# Substitutions in a nanobody directed at ribosomal protein uS9

A loop aspartate was the only acidic residue at the site this nanobody occupied on its target, the bacterial small ribosomal subunit protein uS9. Much of the remaining site consisted of leucines, prolines and small polar residues.

Target sequence: MADTLHAVGRRKEAVCRVYLKPGSGKWEINGRTIGDYFPRPALVSSIQLPFSSTDNLGKWDVQANIDGGGSTGQAGALRLAIARALVKSDETYRRRLRELGLLTRDARAVERKKPGRPKARKRFQFSKR

Starting nanobody: QVQLQESGGGLVQPGGSLRLSCAASGSGSYILKMGWYRQAPGKQREQVATITIFGHARYADSVKGRFTISRDNAKNTVYLQMNSLKPEDTAVYYCNAFFLEYGFEVRQSWGQGTQVTVSS

Here is the predicted structure of the unmutated complex.
């Protein structure tokens, strides 16, 4: 019990409650494995980003209950919940996770100025699907 | 699964430079993060630099400012540019990758290592 960290993340209509404990990288999402629940590697890689950014890949067992929204929103909610739980494990993670935008509910609301206009210039090196 | 092949090691004088390469191969795998670790004789393996699929790099304090990790996403290859090399950088350098396998479980793979020797 003392080793279990929990947090909530929300993205659009999706809400995710996550429970982390030190472990071997096992996942249970609404009673299913991560690959069963999110059968797209791009979404799984996004969900893993808080772990990959803090050198925590494969070090935590994850249990999550997700409700509402679609799969992309649910992936975002889960990612946010994981990032928040990691900060509870070690406060020094907060700056790195914040710098990468992983503690922000909706960092992609940049098109609100002119609906339907092209988005702001993208800045990324690679996206693999 | 993922197989890693390092290259670019060798003997270099202090102050010199080397560029290590690590090519990843393996059908059906999705790489999350790659990196370089090193192990000097009688010491534990230590992390040198890592880079995520999204380009987020991390460095050990002992190499920050001297080493640069980069990635060629089209070739699934990671590079370590090592400048201003010191004798204490002498070690076997290992490439490491974290990847998704079928079932989307996170797995690790290690290369066989490439020797870097910094000596006058």
């Amino acid at each position: 019990m003392a080793d279990t960290l929990h947090a909530v993340g929300r993205r659009k209509e999706a809400v995710c409650r996550v429970y982390l404990k030190p472990g071997s990288g096992k996942w249970e999402i609404n009673g299913r494995t991560i690959g069963d629940y999110f059968p797209r590697p791009a979404l799984v890689s996004s969900i893993q980003l808080p772990f990959s950014s803090t050198d925590n890949l494969g070090k935590w067992d994850v249990q999550a209950n997700i409700d509402g929204g679609g799969s992309t929103g649910q992936a975002g909610a889960l990612r946010l919940a994981i990032a928040r739980a990691l900060v509870k494990s070690d406060e020094t993670y907060r700056r790195r996770l914040r710098e990468l935008g992983l503690l922000t509910r909706d960092a992609r609301a940049v098109e609100r100025k002119k609906p339907g206009r092209p988005k702001a210039r993208k800045r990324f090196q690679f996206s693999k699907r | 699964q993922v197989q890693l092949q390092e290259s670019g090691g060798g003997l270099v004088q202090p102050g010199g430079s080397l560029r290590l390469s690590c090519a990843a191969s393996g059908s059906g795998s999705y790489i999350l993060k790659m990196g370089w670790y090193r192990q000097a004789p009688g010491k534990q393996r230590e992390q040198v630099a890592t880079i995520t699929i999204f380009g987020h790099a991390r460095y050990a304090d002992s190499v920050k400012g001297r080493f640069t990790i980069s990635r060629d996403n089209a070739k699934n290859t990671v590079y370590l540019q090592m400048n201003s090399l010191k004798p204490e950088d002498t070690a076997v350098y290992y490439c490491n990758a974290f990847f998704l396998e079928y079932g989307f479980e996170v797995r690790q793979s290690w290369g066989q290592g490439t020797q870097v020797t910094v000596s006058s």

All structures were computer models, and all effects on binding were predicted from those models rather than measured. Residues were numbered sequentially along each chain, without an antibody scheme.

In the starting design, binder K33 and R58 formed salt bridges with the target aspartate, D55. Binder L32, K33, F98 and V106 gathered around target L57, while binder F54 and H56 lay against target L49. Binder Y30, L100 and F104 covered the patch around target P41 and V44. Each step was built on and compared with the reference, meaning the best design so far.

## 1. Position 33

Substituting K to Y at position 33, in CDR1, greatly weakened the predicted interaction. The lysine had paired with target D55 and rested against target L57, whereas the variant could not be placed reliably on the target. Tyrosine is bulky and uncharged, so the loss of the salt bridge or simple crowding may have been responsible.

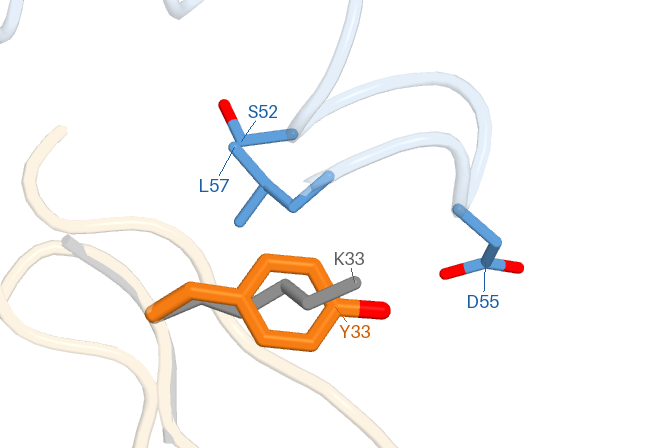
K to Y at position 33, overlaid on the earlier pose, with the old side chain gray, the new one orange and target S52, D55 and L57 blue. The close-ups each come from a single predicted structure, whose polar contacts are dashed; the description keeps to bonds found in a majority of the models.

## 2. Positions 33, 56 and 58

Together, K to G at position 33, H to F at position 56 and R to L at position 58 were predicted to render the binder far less potent. No dependable binding geometry emerged. Both partners of target D55 had been removed, along with the histidine that touched target L49 and L100. An unpaired aspartate was a plausible cause, although the three effects could not be separated.

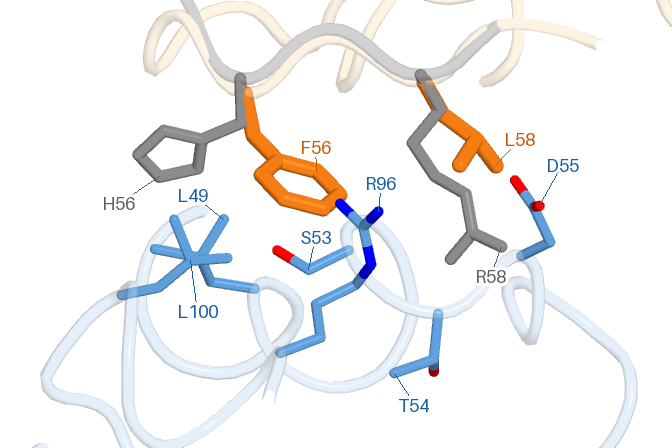
R to L at position 58 and H to F at position 56, overlaid on the earlier pose near target L49, D55, R96 and L100.

## 3. Positions 32, 98 and 104

For L to H at position 32, F to L at position 98 and F to L at position 104, the computed binding outlook was strongly negative. Binder L32 and F98 had covered target L57, and binder F104 had lain across the target patch from G35 to V44. The variant's orientation was uncertain. A more polar, less complete cover for target L57 may have contributed.

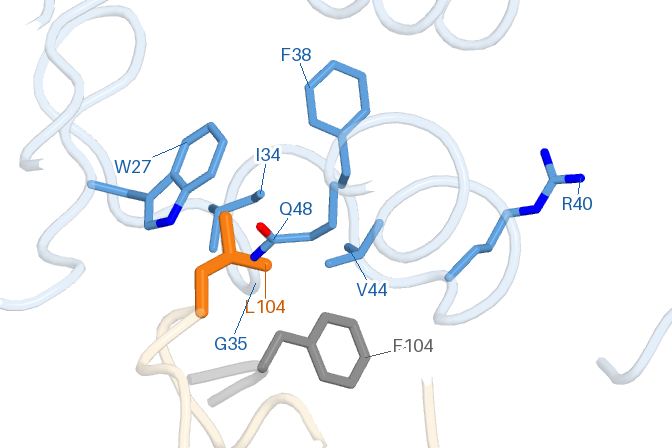
F to L at position 104, overlaid on the earlier pose near target G35, F38, R40 and V44.

## 4. Positions 30, 100 and 103

Combining Y to T at position 30, L to I at position 100 and G to H at position 103 sharply weakened the modelled interaction. Binder Y30 had met target P41 and S45, binder L100 had met target V44, and the glycine had grazed target I34 and G35. The new contacts could not be established. Threonine and isoleucine both branch near the backbone and may have fitted this surface poorly.

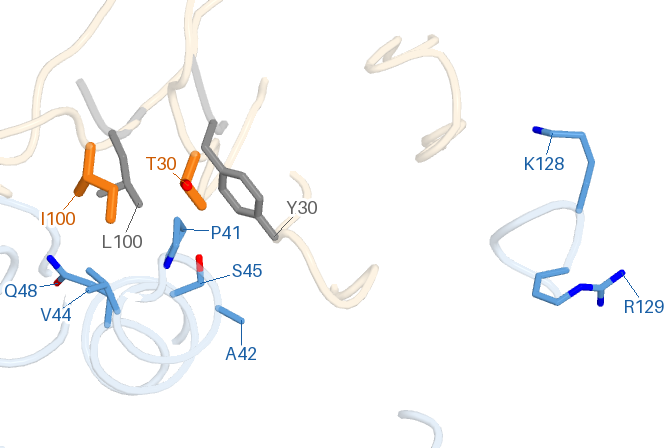
Y to T at position 30 and L to I at position 100, with target P41, V44, S45 and Q48.

## 5. Position 56

On its own, H to T at position 56 was expected to make the nanobody a much weaker binder. The CDR2 histidine had leaned on target L49 and L100, and the variant gave no trustworthy complex. Threonine was probably too short to span both leucines as the ring had. The starting design remained the reference.

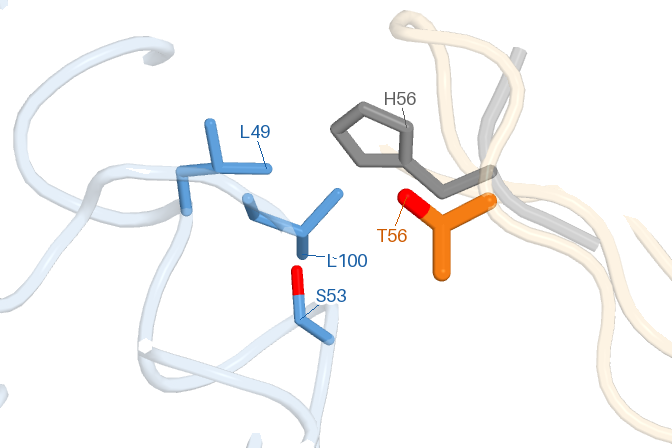
H to T at position 56, with target L49, S53 and L100.

## 6. Position 103

The predicted binding outlook for G to N at position 103 was positive, and this variant became the reference. The glycine had only brushed target I34 and G35, and the asparagine made no lasting contact, so the contacts did not explain the gain. Replacing a flexible glycine may have restrained CDR3.

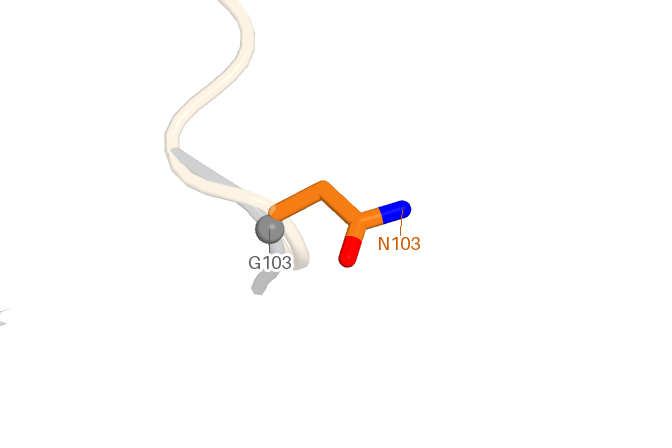
G to N at position 103, with no target residue near enough to be drawn.

## 7. Position 104

Substituting F to L at position 104 left the predicted interaction essentially unchanged, and the reference was kept. Leucine retained the contacts with target G35, P39, P41 and V44 but lost R40, while binder L32 newly reached target Q48. The patch apparently did not require an aromatic ring, which pointed to the other substitutions as the likelier source of the loss in step 3.

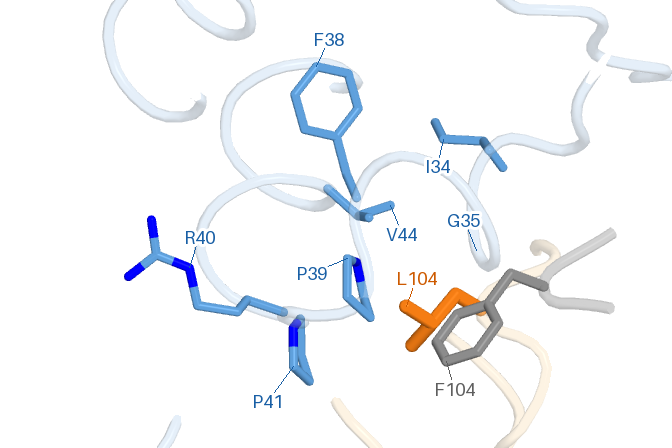
F to L at position 104, with target G35, P39, R40, P41 and V44.

## 8. Position 54

The substitution of F to Y at position 54 was predicted to render the binder more potent and was carried forward. Both rings rested on target L49. Elsewhere, binder R58 recovered a hydrogen bond to the backbone of target S53 that had been present in the starting design. Tyrosine preserved the hydrophobic contact and added a hydroxyl, which may have suited this serine-rich helix.

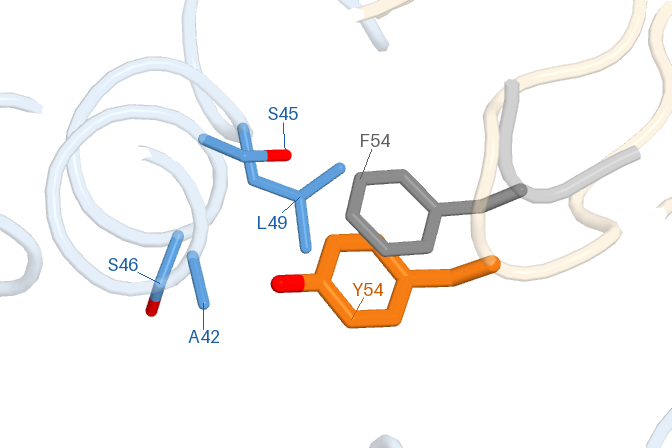
F to Y at position 54, with target A42, S45, S46 and L49.

## 9. Position 104

With binder Y54 in place, the computed binding outlook for F to L at position 104 was neutral, and the reference stood. Of the phenylalanine's contacts, leucine again lost only target R40. Binder L32 and V106 gained contact with target Q48, while binder K33 lost a hydrogen bond to the backbone of target S52. These changes may have offset one another.

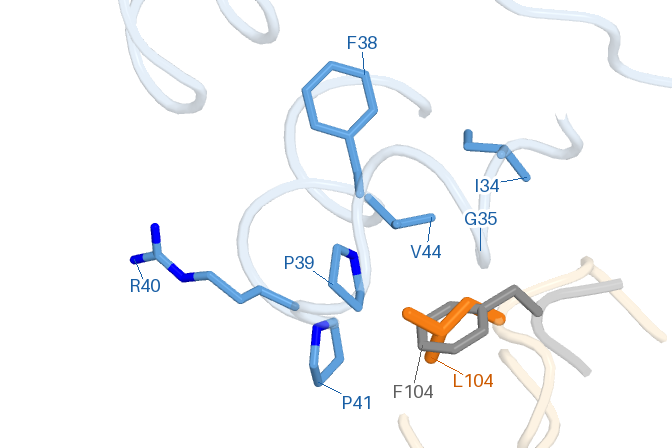
F to L at position 104, beside target G35, P39, R40, P41 and V44.

## 10. Positions 28, 53 and 101

Jointly, G to N at position 28, I to V at position 53 and E to D at position 101 strengthened the predicted interaction, and all three entered the reference. Positions 28 and 101 had no stable target contact before or after, and position 53 continued to graze target S45. Binder L32 gained contact with target Q48. The benefit was probably indirect and could not be assigned to one substitution.

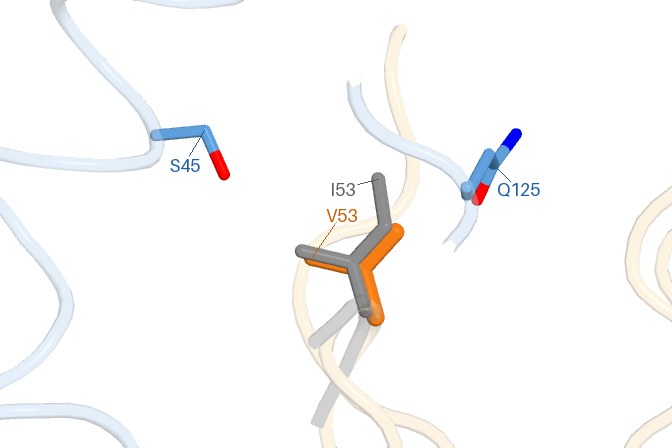
I to V at position 53, with target S45 and Q125.

## 11. Positions 56, 98 and 100

With H to Q at position 56, F to V at position 98 and L to V at position 100, the nanobody was expected to bind far less strongly. The original residues had engaged target L49, L100, L57 and V44, and the variant had no well-defined placement. Losing two rings and shortening a leucine probably thinned the packing in several places at once.

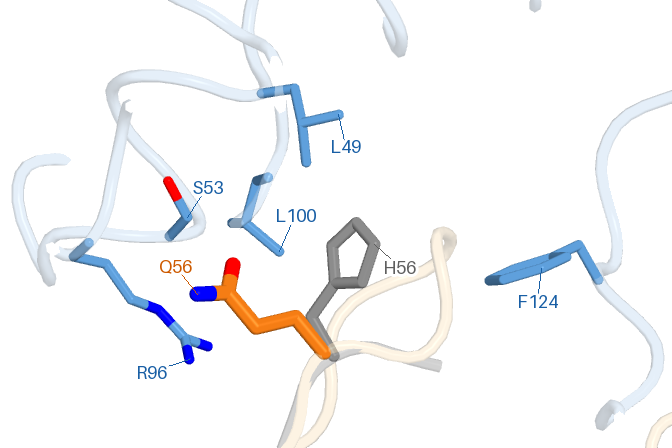
H to Q at position 56, overlaid on the earlier pose near target L49, S53, R96 and L100.

## 12. Position 104

In the updated reference, F to L at position 104 left the modelled interaction about the same and was not retained. Leucine held the same patch except for target R40, and binder V106 reached target Q48. Binder K33 and Y54 lost the hydrogen bonds they had been making to the target backbone at S52 and S46, respectively, without an evident net cost.

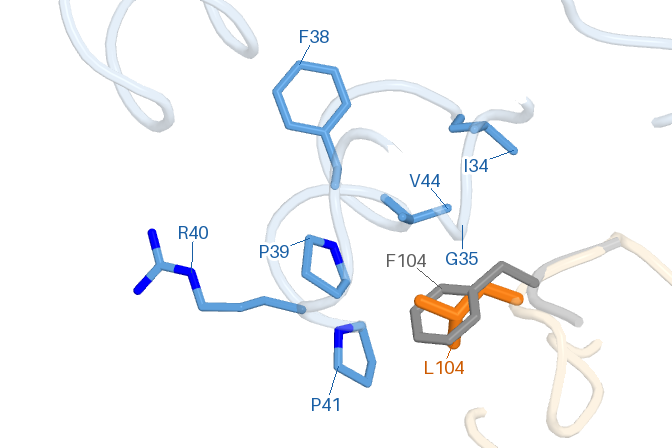
F to L at position 104, near target G35, P39, R40, P41 and V44.

## 13. Position 100

The predicted binding outlook for L to T at position 100 was strongly negative. The CDR3 leucine had sat against target V44, and the threonine variant could not be positioned with confidence. This single substitution suggested that the contact needed leucine's reach and nonpolar surface, since threonine is shorter, polar and branched near the backbone.

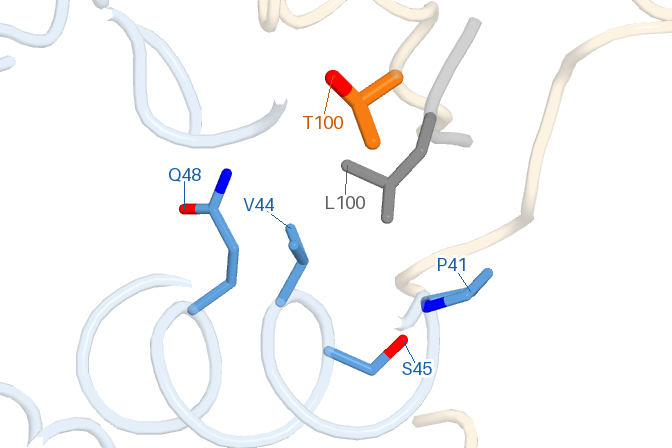
L to T at position 100, with target P41, V44, S45 and Q48.

## 14. Positions 31, 50 and 100

Combining I to T at position 31, T to K at position 50 and L to S at position 100 greatly weakened the computed interaction. Binder I31 had made no lasting contact, and binder T50 had lightly touched target D55. Without a reliable complex, any pairing of the new lysine with that aspartate remained unknown. Serine probably failed to cover target V44, in keeping with step 13.

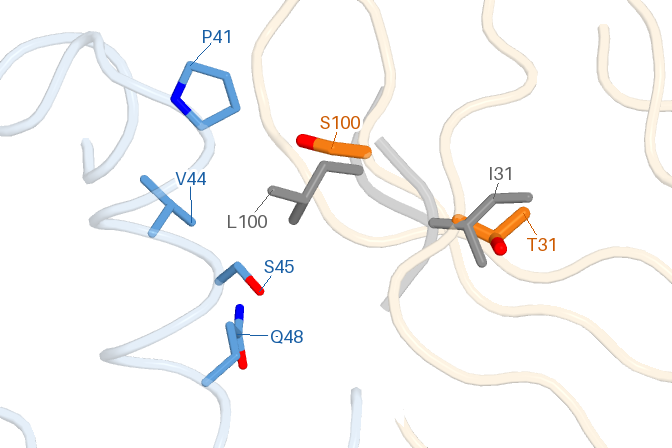
L to S at position 100 and I to T at position 31, overlaid on the earlier pose near target P41, V44, S45 and Q48.

## 15. Positions 32, 55 and 103

Together, L to T at position 32, G to A at position 55 and N to M at position 103 were predicted to leave the binder much less potent. The variant's binding mode was unresolved. Binder L32 had spanned target S45, Q48 and L57, whereas the other two residues had made little or no contact. Loss of the leucine was a plausible cause, although altered loop shapes could not be excluded.

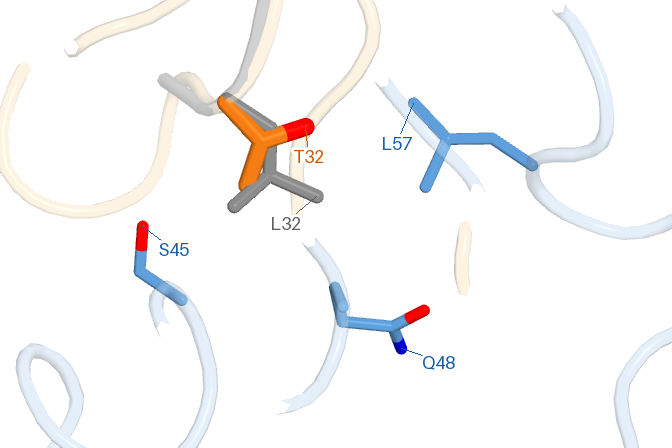
L to T at position 32, overlaid on the earlier pose near target S45, Q48 and L57.

## 16. Positions 53, 98 and 104

For V to I at position 53, F to K at position 98 and F to L at position 104, the computed binding outlook was negative. Isoleucine grazed target F124 as well as S45, lysine still met target L57, and leucine gave up target R40. The nanobody shifted, and its Y54, A57 and R58 lost hydrogen bonds to target S46, R96 and S53, respectively. Because the leucine alone had been neutral, a charge beside hydrophobic target L57 was a reasonable but unproven explanation.

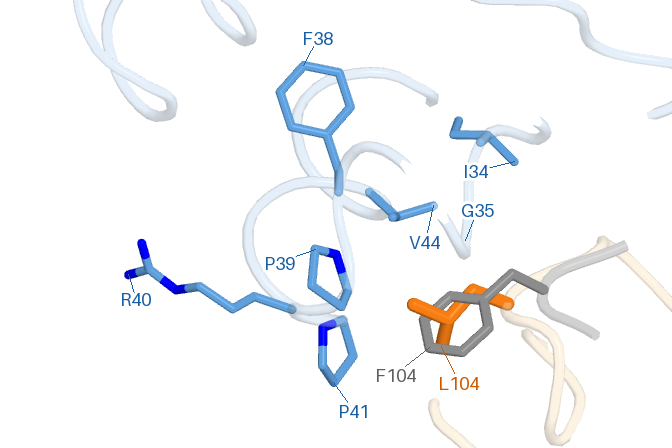
F to L at position 104, shown with target G35, P39, R40, P41 and V44.

## 17. Positions 29, 102 and 104

The combination of S to F at position 29, Y to G at position 102 and F to L at position 104 strengthened the predicted interaction and became the reference. Positions 29 and 102 had no persistent target contact in either design. Leucine covered target G35, P39, P41 and V44 but not R40, and binder V106 gained target Q48. The same changes had accompanied neutral results earlier, so the gain probably involved position 29 or 102, perhaps through loop conformation.

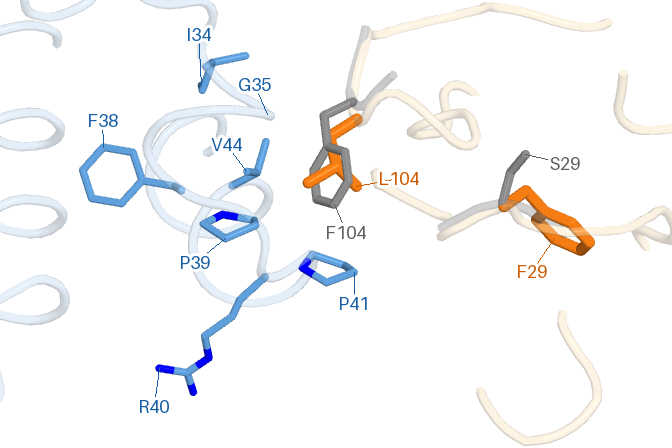
F to L at position 104 and S to F at position 29, with target G35, P39, R40, P41 and V44.

## 18. Positions 57, 100 and 103

Substituting A to E at position 57, L to V at position 100 and N to H at position 103 was expected to render the binder far less potent. Position 57 kept its backbone hydrogen bond to target R96, and valine still touched target V44. Position 103 lost a faint contact with target G35, and binder V106 lost target L57. These modest changes did not fully explain so large a decline, although it matched every other replacement of binder L100.

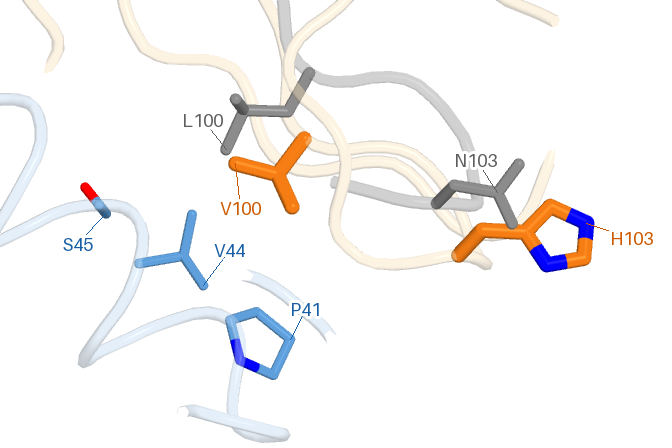
L to V at position 100 and N to H at position 103, with target P41, V44 and S45.

## The resulting design and the preferences of the site

The design from step 17 was the best overall, with far better predicted binding than the start. Its new residues were N28, F29, V53, Y54, D101, G102, N103 and L104.

Final nanobody: QVQLQESGGGLVQPGGSLRLSCAASGSNFYILKMGWYRQAPGKQREQVATITVYGHARYADSVKGRFTISRDNAKNTVYLQMNSLKPEDTAVYYCNAFFLDGNLEVRQSWGQGTQVTVSS

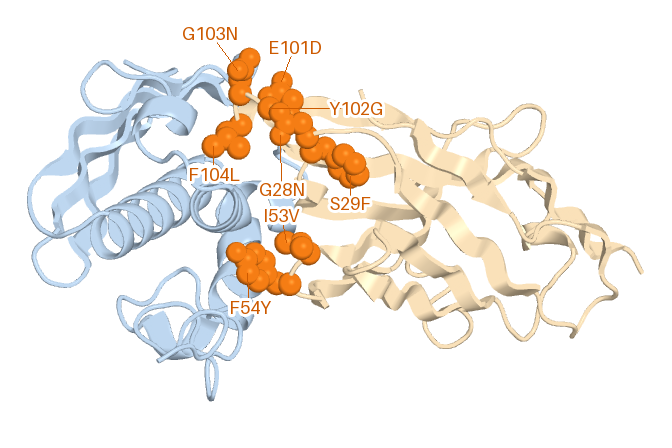
The whole final complex, with the target pale blue, the binder pale orange and the side chains that differ from the start as orange spheres.

The predictions favored keeping the original core of the interface and varying the loop residues around it. That core included two positive side chains, binder K33 and R58, paired with target D55, and a hydrophobic cluster of binder L32, F98 and V106 around target L57. Over target L49, the models preferred tyrosine to phenylalanine at binder position 54 and histidine to threonine at position 56. The patch around target P41 and V44 was best served by binder Y30, leucine at position 100, and either leucine or phenylalanine at position 104. Asparagine was favored over glycine at position 103 despite making little contact.

The clearest substitutions to avoid, each predicted to be very costly alone, were K to Y at position 33, H to T at position 56 and L to T at position 100. On the weaker evidence of combined substitutions, the predictions also disfavored removing the charge at binder position 58 and placing smaller or more polar side chains at binder positions 30, 32 and 98.